# Side-chain changes in a minibinder against a Marivivens GFA family protein

The starting design was a 67-residue helical minibinder that laid its second and third helices across strands and loops of its target, a GFA family protein from Marivivens.

Target sequence: MSRKSELPLYTGGCQCGAVRFRTSQLLDNAHVCFCRMCQRASGGMAMGWVGVANPALTWTKGLPNTFSSSEGVGRGFCKECGTTLYFSRASRSYQFLALAAFDDPHDIEIRFTWGNESKLDQLAQCAEVPAHNSIEDTASFERARLTNKQFKIKH

Starting design: MITWDDLIAAFEKEGAFPGAFIAKRAQEKGPISEADAEYLLDILENEGNPEAISPEQIEEFKELLFQ

Computed backbone of the complex, before any changes:
Amino acid sequence: MSRKSELPLYTGGCQCGAVRFRTSQLLDNAHVCFCRMCQRASGGMAMGWVGVANPALTWTKGLPNTFSSSEGVGRGFCKECGTTLYFSRASRSYQFLALAAFDDPHDIEIRFTWGNESKLDQLAQCAEVPAHNSIEDTASFERARLTNKQFKIKH
Amino acid sequence: MITWDDLIAAFEKEGAFPGAFIAKRAQEKGPISEADAEYLLDILENEGNPEAISPEQIEEFKELLFQ
């Protein structure tokens, strides 16, 4: 063992911070899945994923709970806040981490999409409806900011 | 000698489009990481149709993947 790792370090975790991970490497397979199982698992219109080889992944705080969603398939989540964290298949050498659980998800380039036969037509409507930004100076926004249980990422 | 075109065709024939994408990038951009090579091999071994992609062909693809 003669050299320090030269690989990038990626970190992430659940909304509340009870479950954290790091990985030294991402597979070149980041994608968005529109299938019904991913929609139900996240409660969203889609789920972003990126593969990580099992030896490269370390859970640095806590561990996800796992839902056995079909034979040989596990979907990991935080039992405290519900954040979906991984998708895995038994006997495989890798698993997928939720792309949006990474601390810097903008650093991860999407390569393809999957499950397009189930893609919701409503996604196209997003380009055609009014777009608003959050208004950060309202009392409602400030109350949410001061009281939320969101894990604070340090840069 | 087996080529990236052969691997891409094998993935596309099996509907393994994530594998085809990575193989196409390797053809265009040069060698892939060991982790990506293991991922592609995992796909070949666990998702391939043995009548379409023989074990002998898989061994030949290993030569390409881990060069």

On binder helix 2, Phe17, Pro18 and Phe21 covered a patch formed by target Arg111, Phe112 and Trp114, while Ile22 and Arg25 met target Asp28. Helix 3 set Asp36 and Tyr39 against the target loop from Leu27 to Asn29, then gathered Asp42, Asn46 and Glu47 around target Arg92.

All structures and outcomes here were computed, and experiments might tell a different story.

## Round 1: Phe21His

Binder Phe21, on helix 2, rested against target Arg111 and Phe112. With histidine in its place, predicted affinity increased, and the variant became the baseline, the design on which later changes were made. His21 made no lasting target contact, but binder Arg25 gained a hydrogen bond to the backbone of target Asp28. The smaller ring may have let its neighbour settle there.

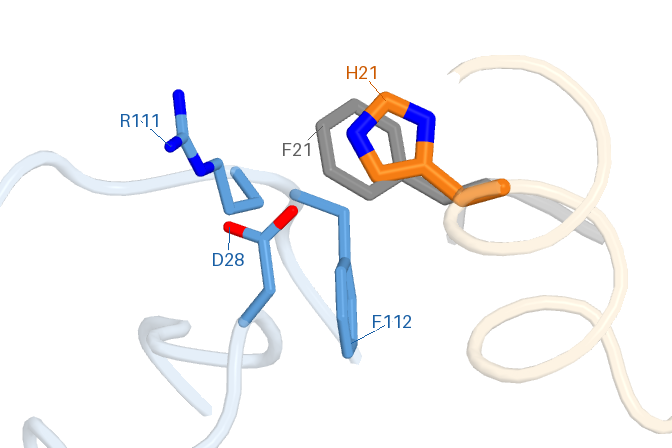
Phe21His, with the old side chain gray, the new one orange, and target Asp28, Arg111 and Phe112 blue. These views use one predicted model apiece and draw its polar contacts as dashes; some don't hold up in repeat predictions, and the text doesn't count them.

## Round 2: Pro18Met

Pro18, also on binder helix 2, lay against target Phe112 and Trp114. Methionine left predicted affinity about level and was not kept. It reached target His31 as well, but binder Arg25 exchanged its backbone hydrogen bond for packing on target Asp28, so gains and losses may have cancelled.

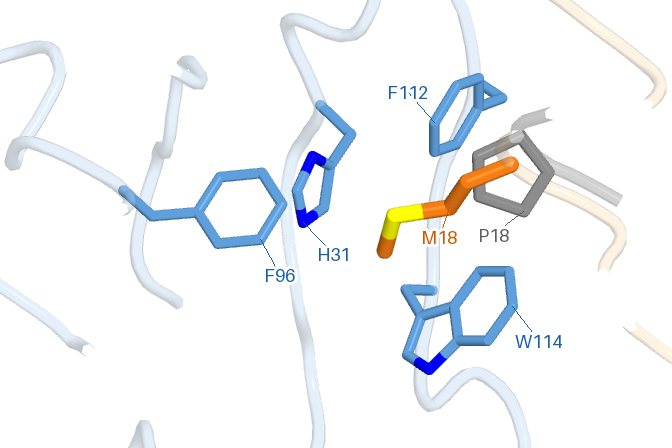
Pro18Met with target His31, Phe96, Phe112 and Trp114.

## Round 3: Glu47Lys

In the baseline, Glu47 on binder helix 3 formed salt bridges with target Arg89 and Arg92. Lysine was predicted to impair binding and was dropped. It found no stable partner, and binder Asp42 lost its hydrogen bonds to target Ser93. The arginines probably repelled the new positive charge.

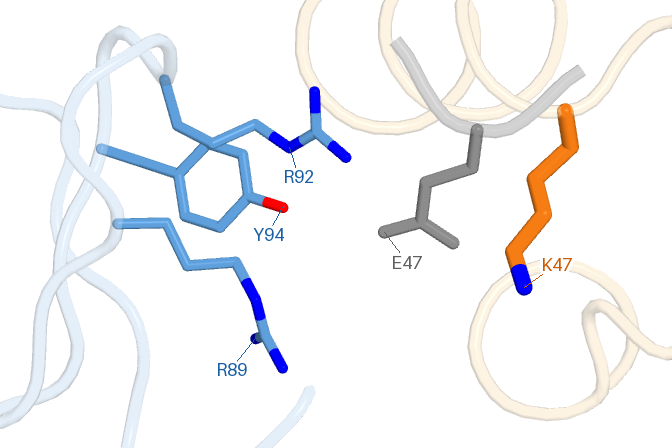
Glu47Lys with target Arg89, Arg92 and Tyr94.

## Round 4: Ser54Thr

Ser54 sat in a binder loop without persistent target contact. The calculation was indifferent to threonine, and the baseline stood. The new residue also stayed clear of the target, which likely explains the result.

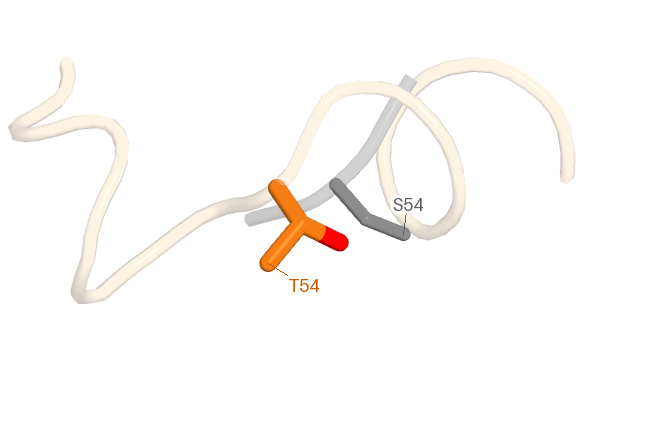
Ser54Thr, with no target residue near enough to draw.

## Round 5: Glu47Gln

Binder Glu47, the partner of target Arg89 and Arg92, was exchanged for its neutral amide. Predicted affinity decreased, so glutamate stayed. Gln47 held neither arginine, suggesting that similar shape could not replace the charge in this setting.

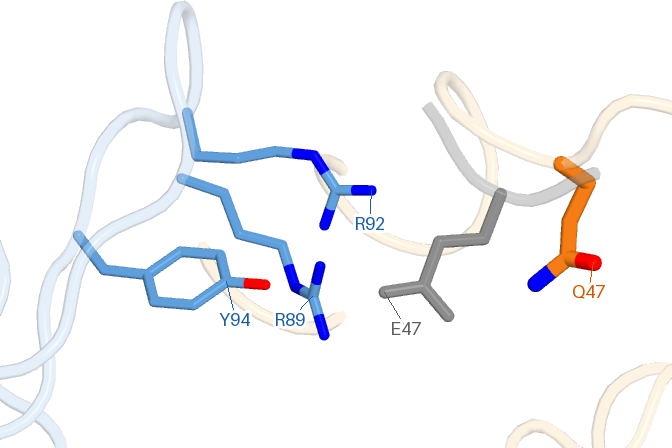
Glu47Gln with target Arg89, Arg92 and Tyr94.

## Round 6: Asp36Asn

Asp36, on binder helix 3, touched target Leu27 and Asp28 and hydrogen-bonded to the latter's backbone. Asparagine was about equal by the score and was not adopted. It preserved these contacts, so the charge seemed dispensable.

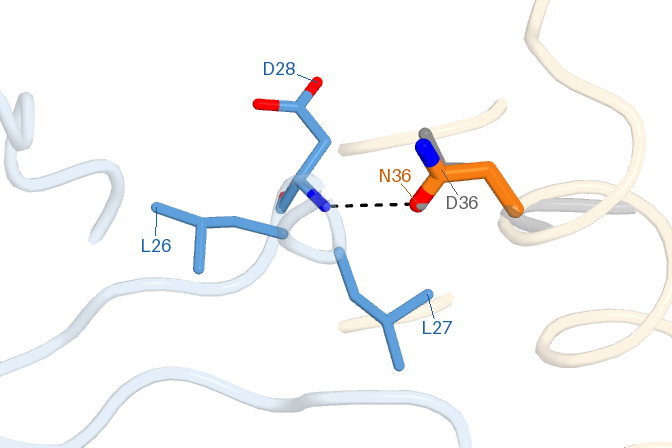
Asp36Asn with target Leu26, Leu27 and Asp28.

## Round 7: Phe17Tyr

Phe17, on binder helix 2, leaned on target Trp114. Tyrosine was expected to bind about as well, and phenylalanine remained. The new ring met the same tryptophan, its hydroxyl apparently adding nothing.

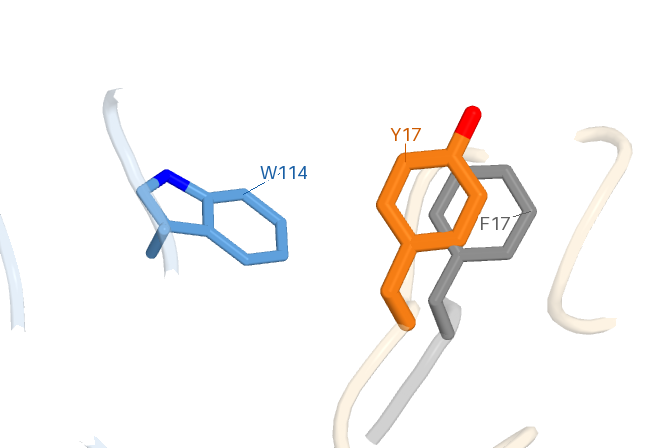
Phe17Tyr beside target Trp114.

## Round 8: Asn46Pro

Asn46, on binder helix 3, lay against target Arg92. Proline was disfavored by the calculation and discarded. That contact vanished, as did the salt bridges from binder Glu47 to target Arg89 and Arg92. Lacking a backbone amide hydrogen, proline may have distorted the helix and displaced its neighbour.

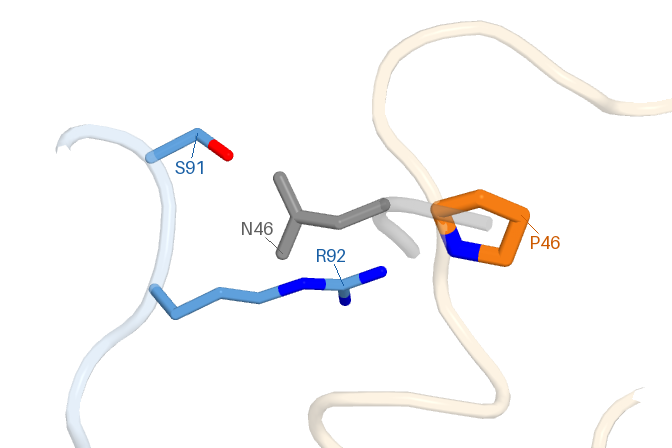
Asn46Pro with target Ser91 and Arg92.

## Round 9: Ala35Leu

Ala35, on binder helix 3, only grazed target Gln25 and Leu27. The leucine variant was expected to be a weaker binder and was set aside. Leu35 did pack against target Gln25 and Ala53, so the contacts did not explain the decline.

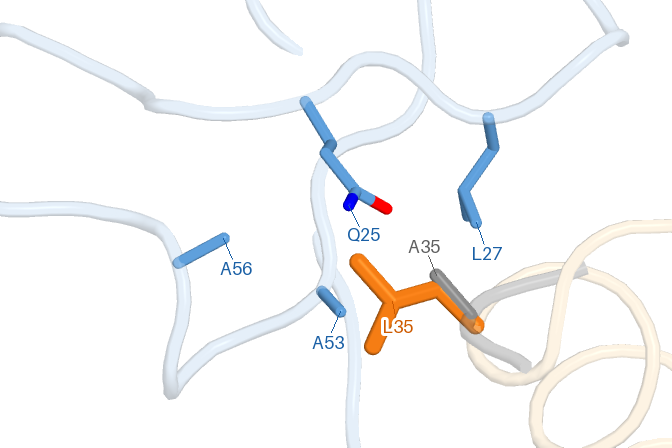
Ala35Leu with target Gln25, Leu27, Ala53 and Ala56.

## Round 10: Tyr39Val

Tyr39, on binder helix 3, nestled among target Leu27, Asn29 and Tyr94 and hydrogen-bonded to Asn29. With valine, predicted affinity decreased sharply, and tyrosine was retained. The variant could not be placed reliably on the target. A short, branched side chain probably could not stand in for the ring and its hydroxyl.

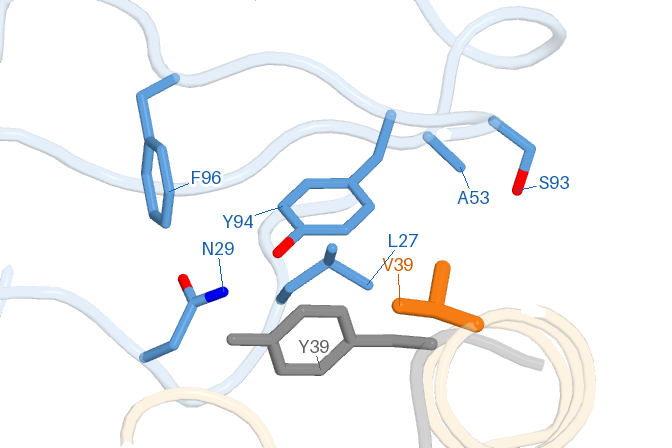
Tyr39Val with target residues including Leu27, Asn29 and Tyr94.

## Round 11: Asp36Met

Methionine replaced binder Asp36, which touched target Leu27 and hydrogen-bonded to the backbone of target Asp28. The variant was inferior by the score and went no further. Met36 kept only the Leu27 contact, and the binder shifted. Its Phe17 left target Trp114, its Ile22 moved from target Asp28 to Phe112, and its Lys29 approached the like-charged target Arg111. Since asparagine had been tolerated, the hydrogen bond from position 36 probably helped fix the binder's placement.

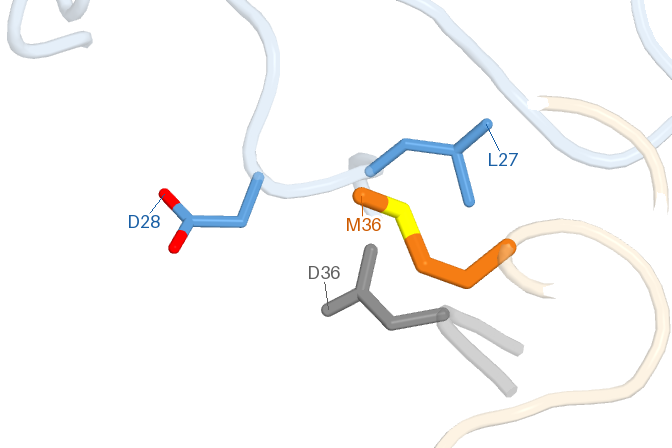
Asp36Met with target Leu27 and Asp28.

## Round 12: Ile22Val

Ile22, on binder helix 2, pressed against target Asp28. Valine was predicted to improve binding and entered the baseline. It contacted target Asn29 instead, while binder Arg25 traded its backbone hydrogen bond for packing on target Asp28, and binder Phe17 lost touch with target Trp114. The shorter side chain may have fitted this polar loop more easily, though the mixed contact changes left the cause uncertain.

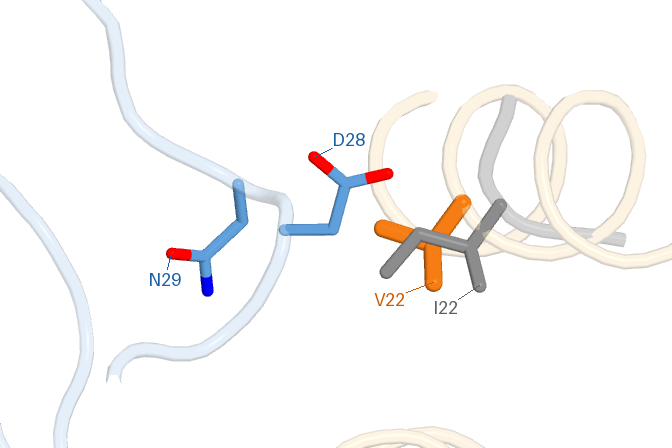
Ile22Val with target Asp28 and Asn29.

## Round 13: Pro18Met

Binder Pro18, still against target Phe112 and Trp114, was changed to methionine again, now with Val22 present. Predicted affinity increased, and the change was carried forward. Met18 added target His31 to proline's partners, and binder Phe17 regained target Trp114. The flexible side chain plausibly suited this aromatic patch, and unlike in round 2, binder Arg25 had no backbone hydrogen bond left to lose.

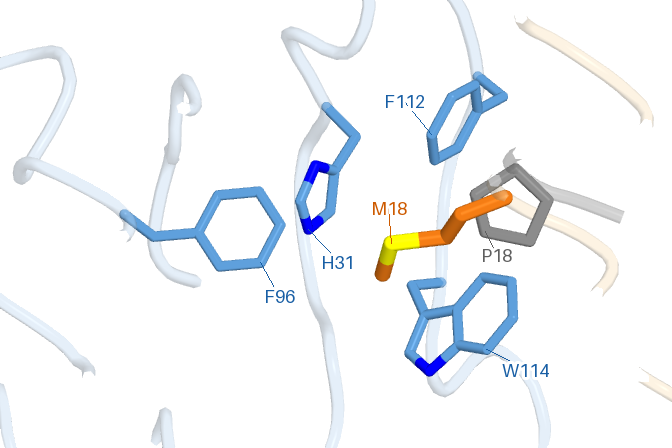
Pro18Met with target His31, Phe96, Phe112 and Trp114.

## Round 14: Phe17Leu

Leucine replaced binder Phe17 at its contact with target Trp114. Predicted binding hardly moved, and the baseline was unchanged. Leu17 met the same tryptophan, suggesting that hydrophobic bulk sufficed, aromatic or not.

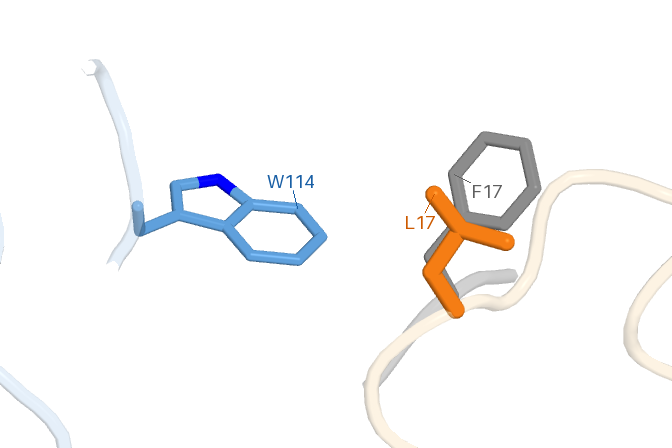
Phe17Leu beside target Trp114.

## Round 15: Glu47Gln

Binder Glu47 still bridged target Arg89 and Arg92 when glutamine was tried alongside Met18 and Val22. The calculation favored neither version, and glutamate stayed. This time Gln47 lay against Arg92 and hydrogen-bonded to it, which may have offset the lost salt bridges.

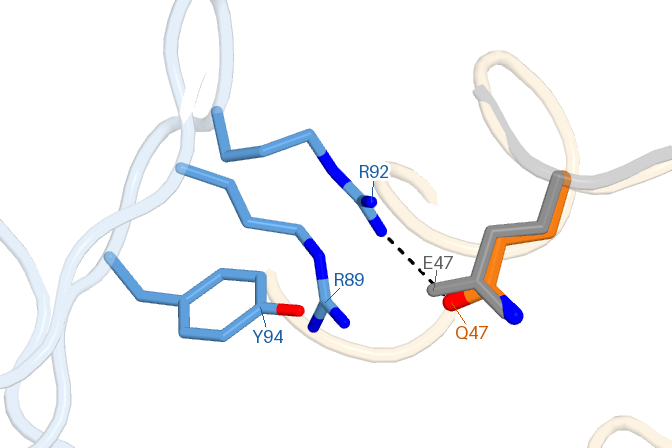
Glu47Gln with target Arg89, Arg92 and Tyr94.

## Round 16: Ile43Val

Ile43, on binder helix 3, made only glancing contact with target Arg92. Valine gave similar predicted affinity and was not taken up. It remained just as peripheral, although binder Tyr39 lost its packing and hydrogen bond with target Asn29, hinting that this link was not essential.

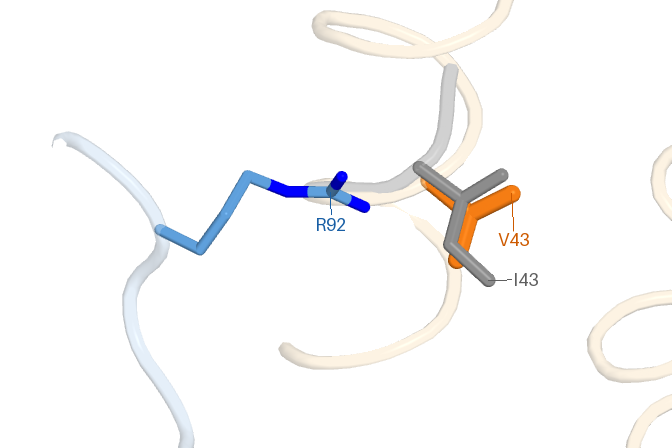
Ile43Val near target Arg92.

## Round 17: Asp42Tyr

Asp42, on binder helix 3, formed a salt bridge with target Arg92, hydrogen-bonded to the side chain and backbone of target Ser93, and touched target Tyr94. Tyrosine was predicted to impair binding severely and was rejected. It lay along the same residues and hydrogen-bonded to the target backbone at Ser91 and Arg92, but the salt bridge was gone. Binder Asn46 and Glu47 also lost their packing on Arg92, and Glu47 its bridge to target Arg89. The bulky, neutral ring probably disrupted the whole polar cluster.

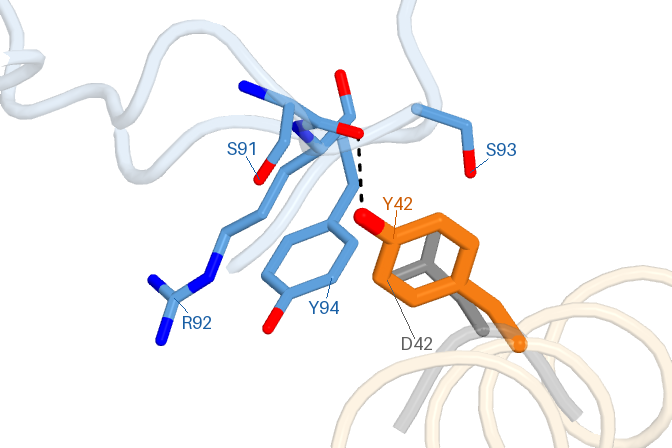
Asp42Tyr with target Ser91, Arg92, Ser93 and Tyr94.

## Round 18: Ile58Leu

Ile58, on binder helix 4, lay outside the interface. Leucine made no appreciable difference to predicted affinity, so isoleucine remained. Leu58 did not engage the target either, consistent with a conservative swap away from the site.

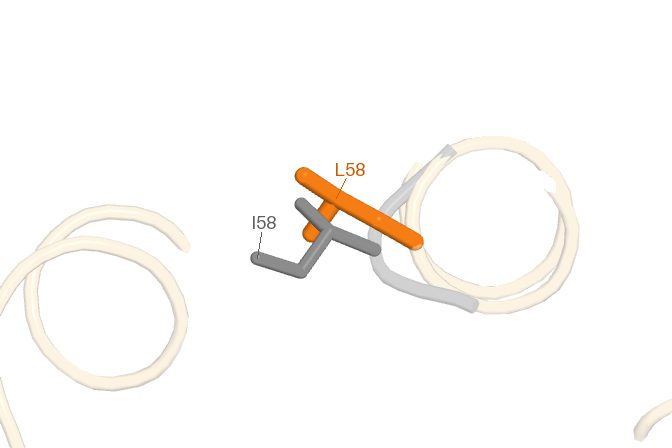
Ile58Leu, with no target residue near enough to draw.

## Round 19: Tyr39Leu

Leucine replaced binder Tyr39 amid target Leu27, Asn29 and Tyr94. The variant was expected to be a far weaker binder and was not kept. Leu39 held Leu27 and Tyr94 but lost Asn29, while binder Met18 swung from target His31 and Trp114 toward Asn29 and Tyr94. Because losing the Asn29 link had cost little in round 16, the space filled by the ring may have mattered more than its hydrogen bond.

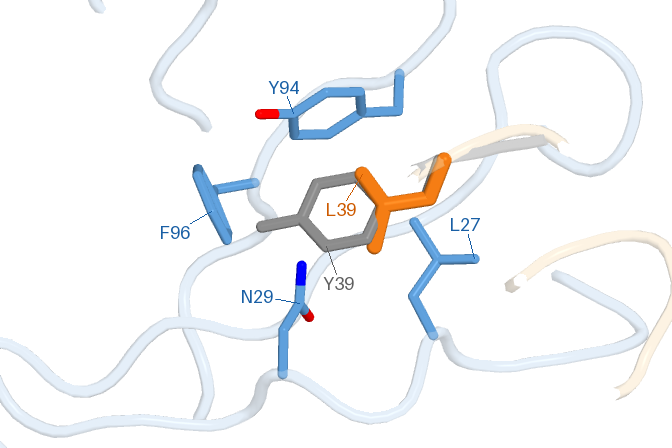
Tyr39Leu with target Leu27, Asn29, Tyr94 and Phe96.

## The final design

The best design, reached in round 13, combined Phe21His, Ile22Val and Pro18Met. It was far superior to the start by the score, with a confidently predicted interface in which binder His21 now touched target Phe112.

Final sequence: MITWDDLIAAFEKEGAFMGAHVAKRAQEKGPISEADAEYLLDILENEGNPEAISPEQIEEFKELLFQ

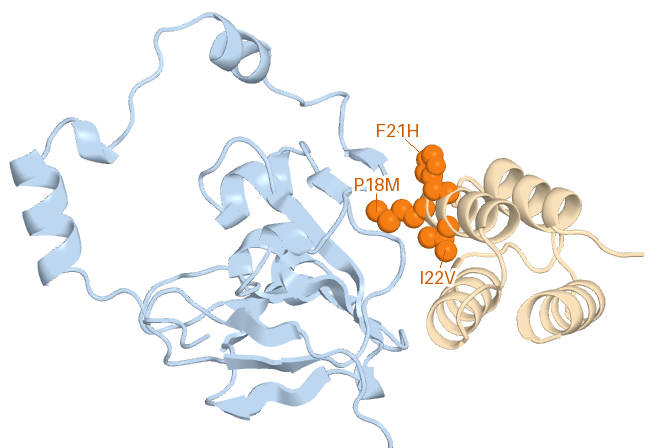
The final complex, with the target pale blue, the binder pale orange and the changed side chains as orange spheres.

## What the target wanted from a binder

The predictions leaned most on binder helix 3. They favored tyrosine at 39, filling the space among target Leu27, Asn29 and Tyr94, and aspartate at 42, facing target Arg92 and Ser93. Binder position 36 called for a small polar residue, aspartate or asparagine, able to hydrogen-bond to the backbone of target Asp28. Glutamate at 47 was the dependable partner for the target arginines, with glutamine matching it only where it still reached Arg92.

On binder helix 2, the calculation favored histidine at 21, valine at 22 and, once that valine was present, methionine at 18 against target His31, Phe112 and Trp114. Position 17 accepted phenylalanine, tyrosine or leucine.

The predictions argued most strongly against smaller aliphatic residues at binder position 39 and a bulky neutral ring at 42. They also disfavored positive charge at 47, proline at 46, methionine at 36 and leucine at 35.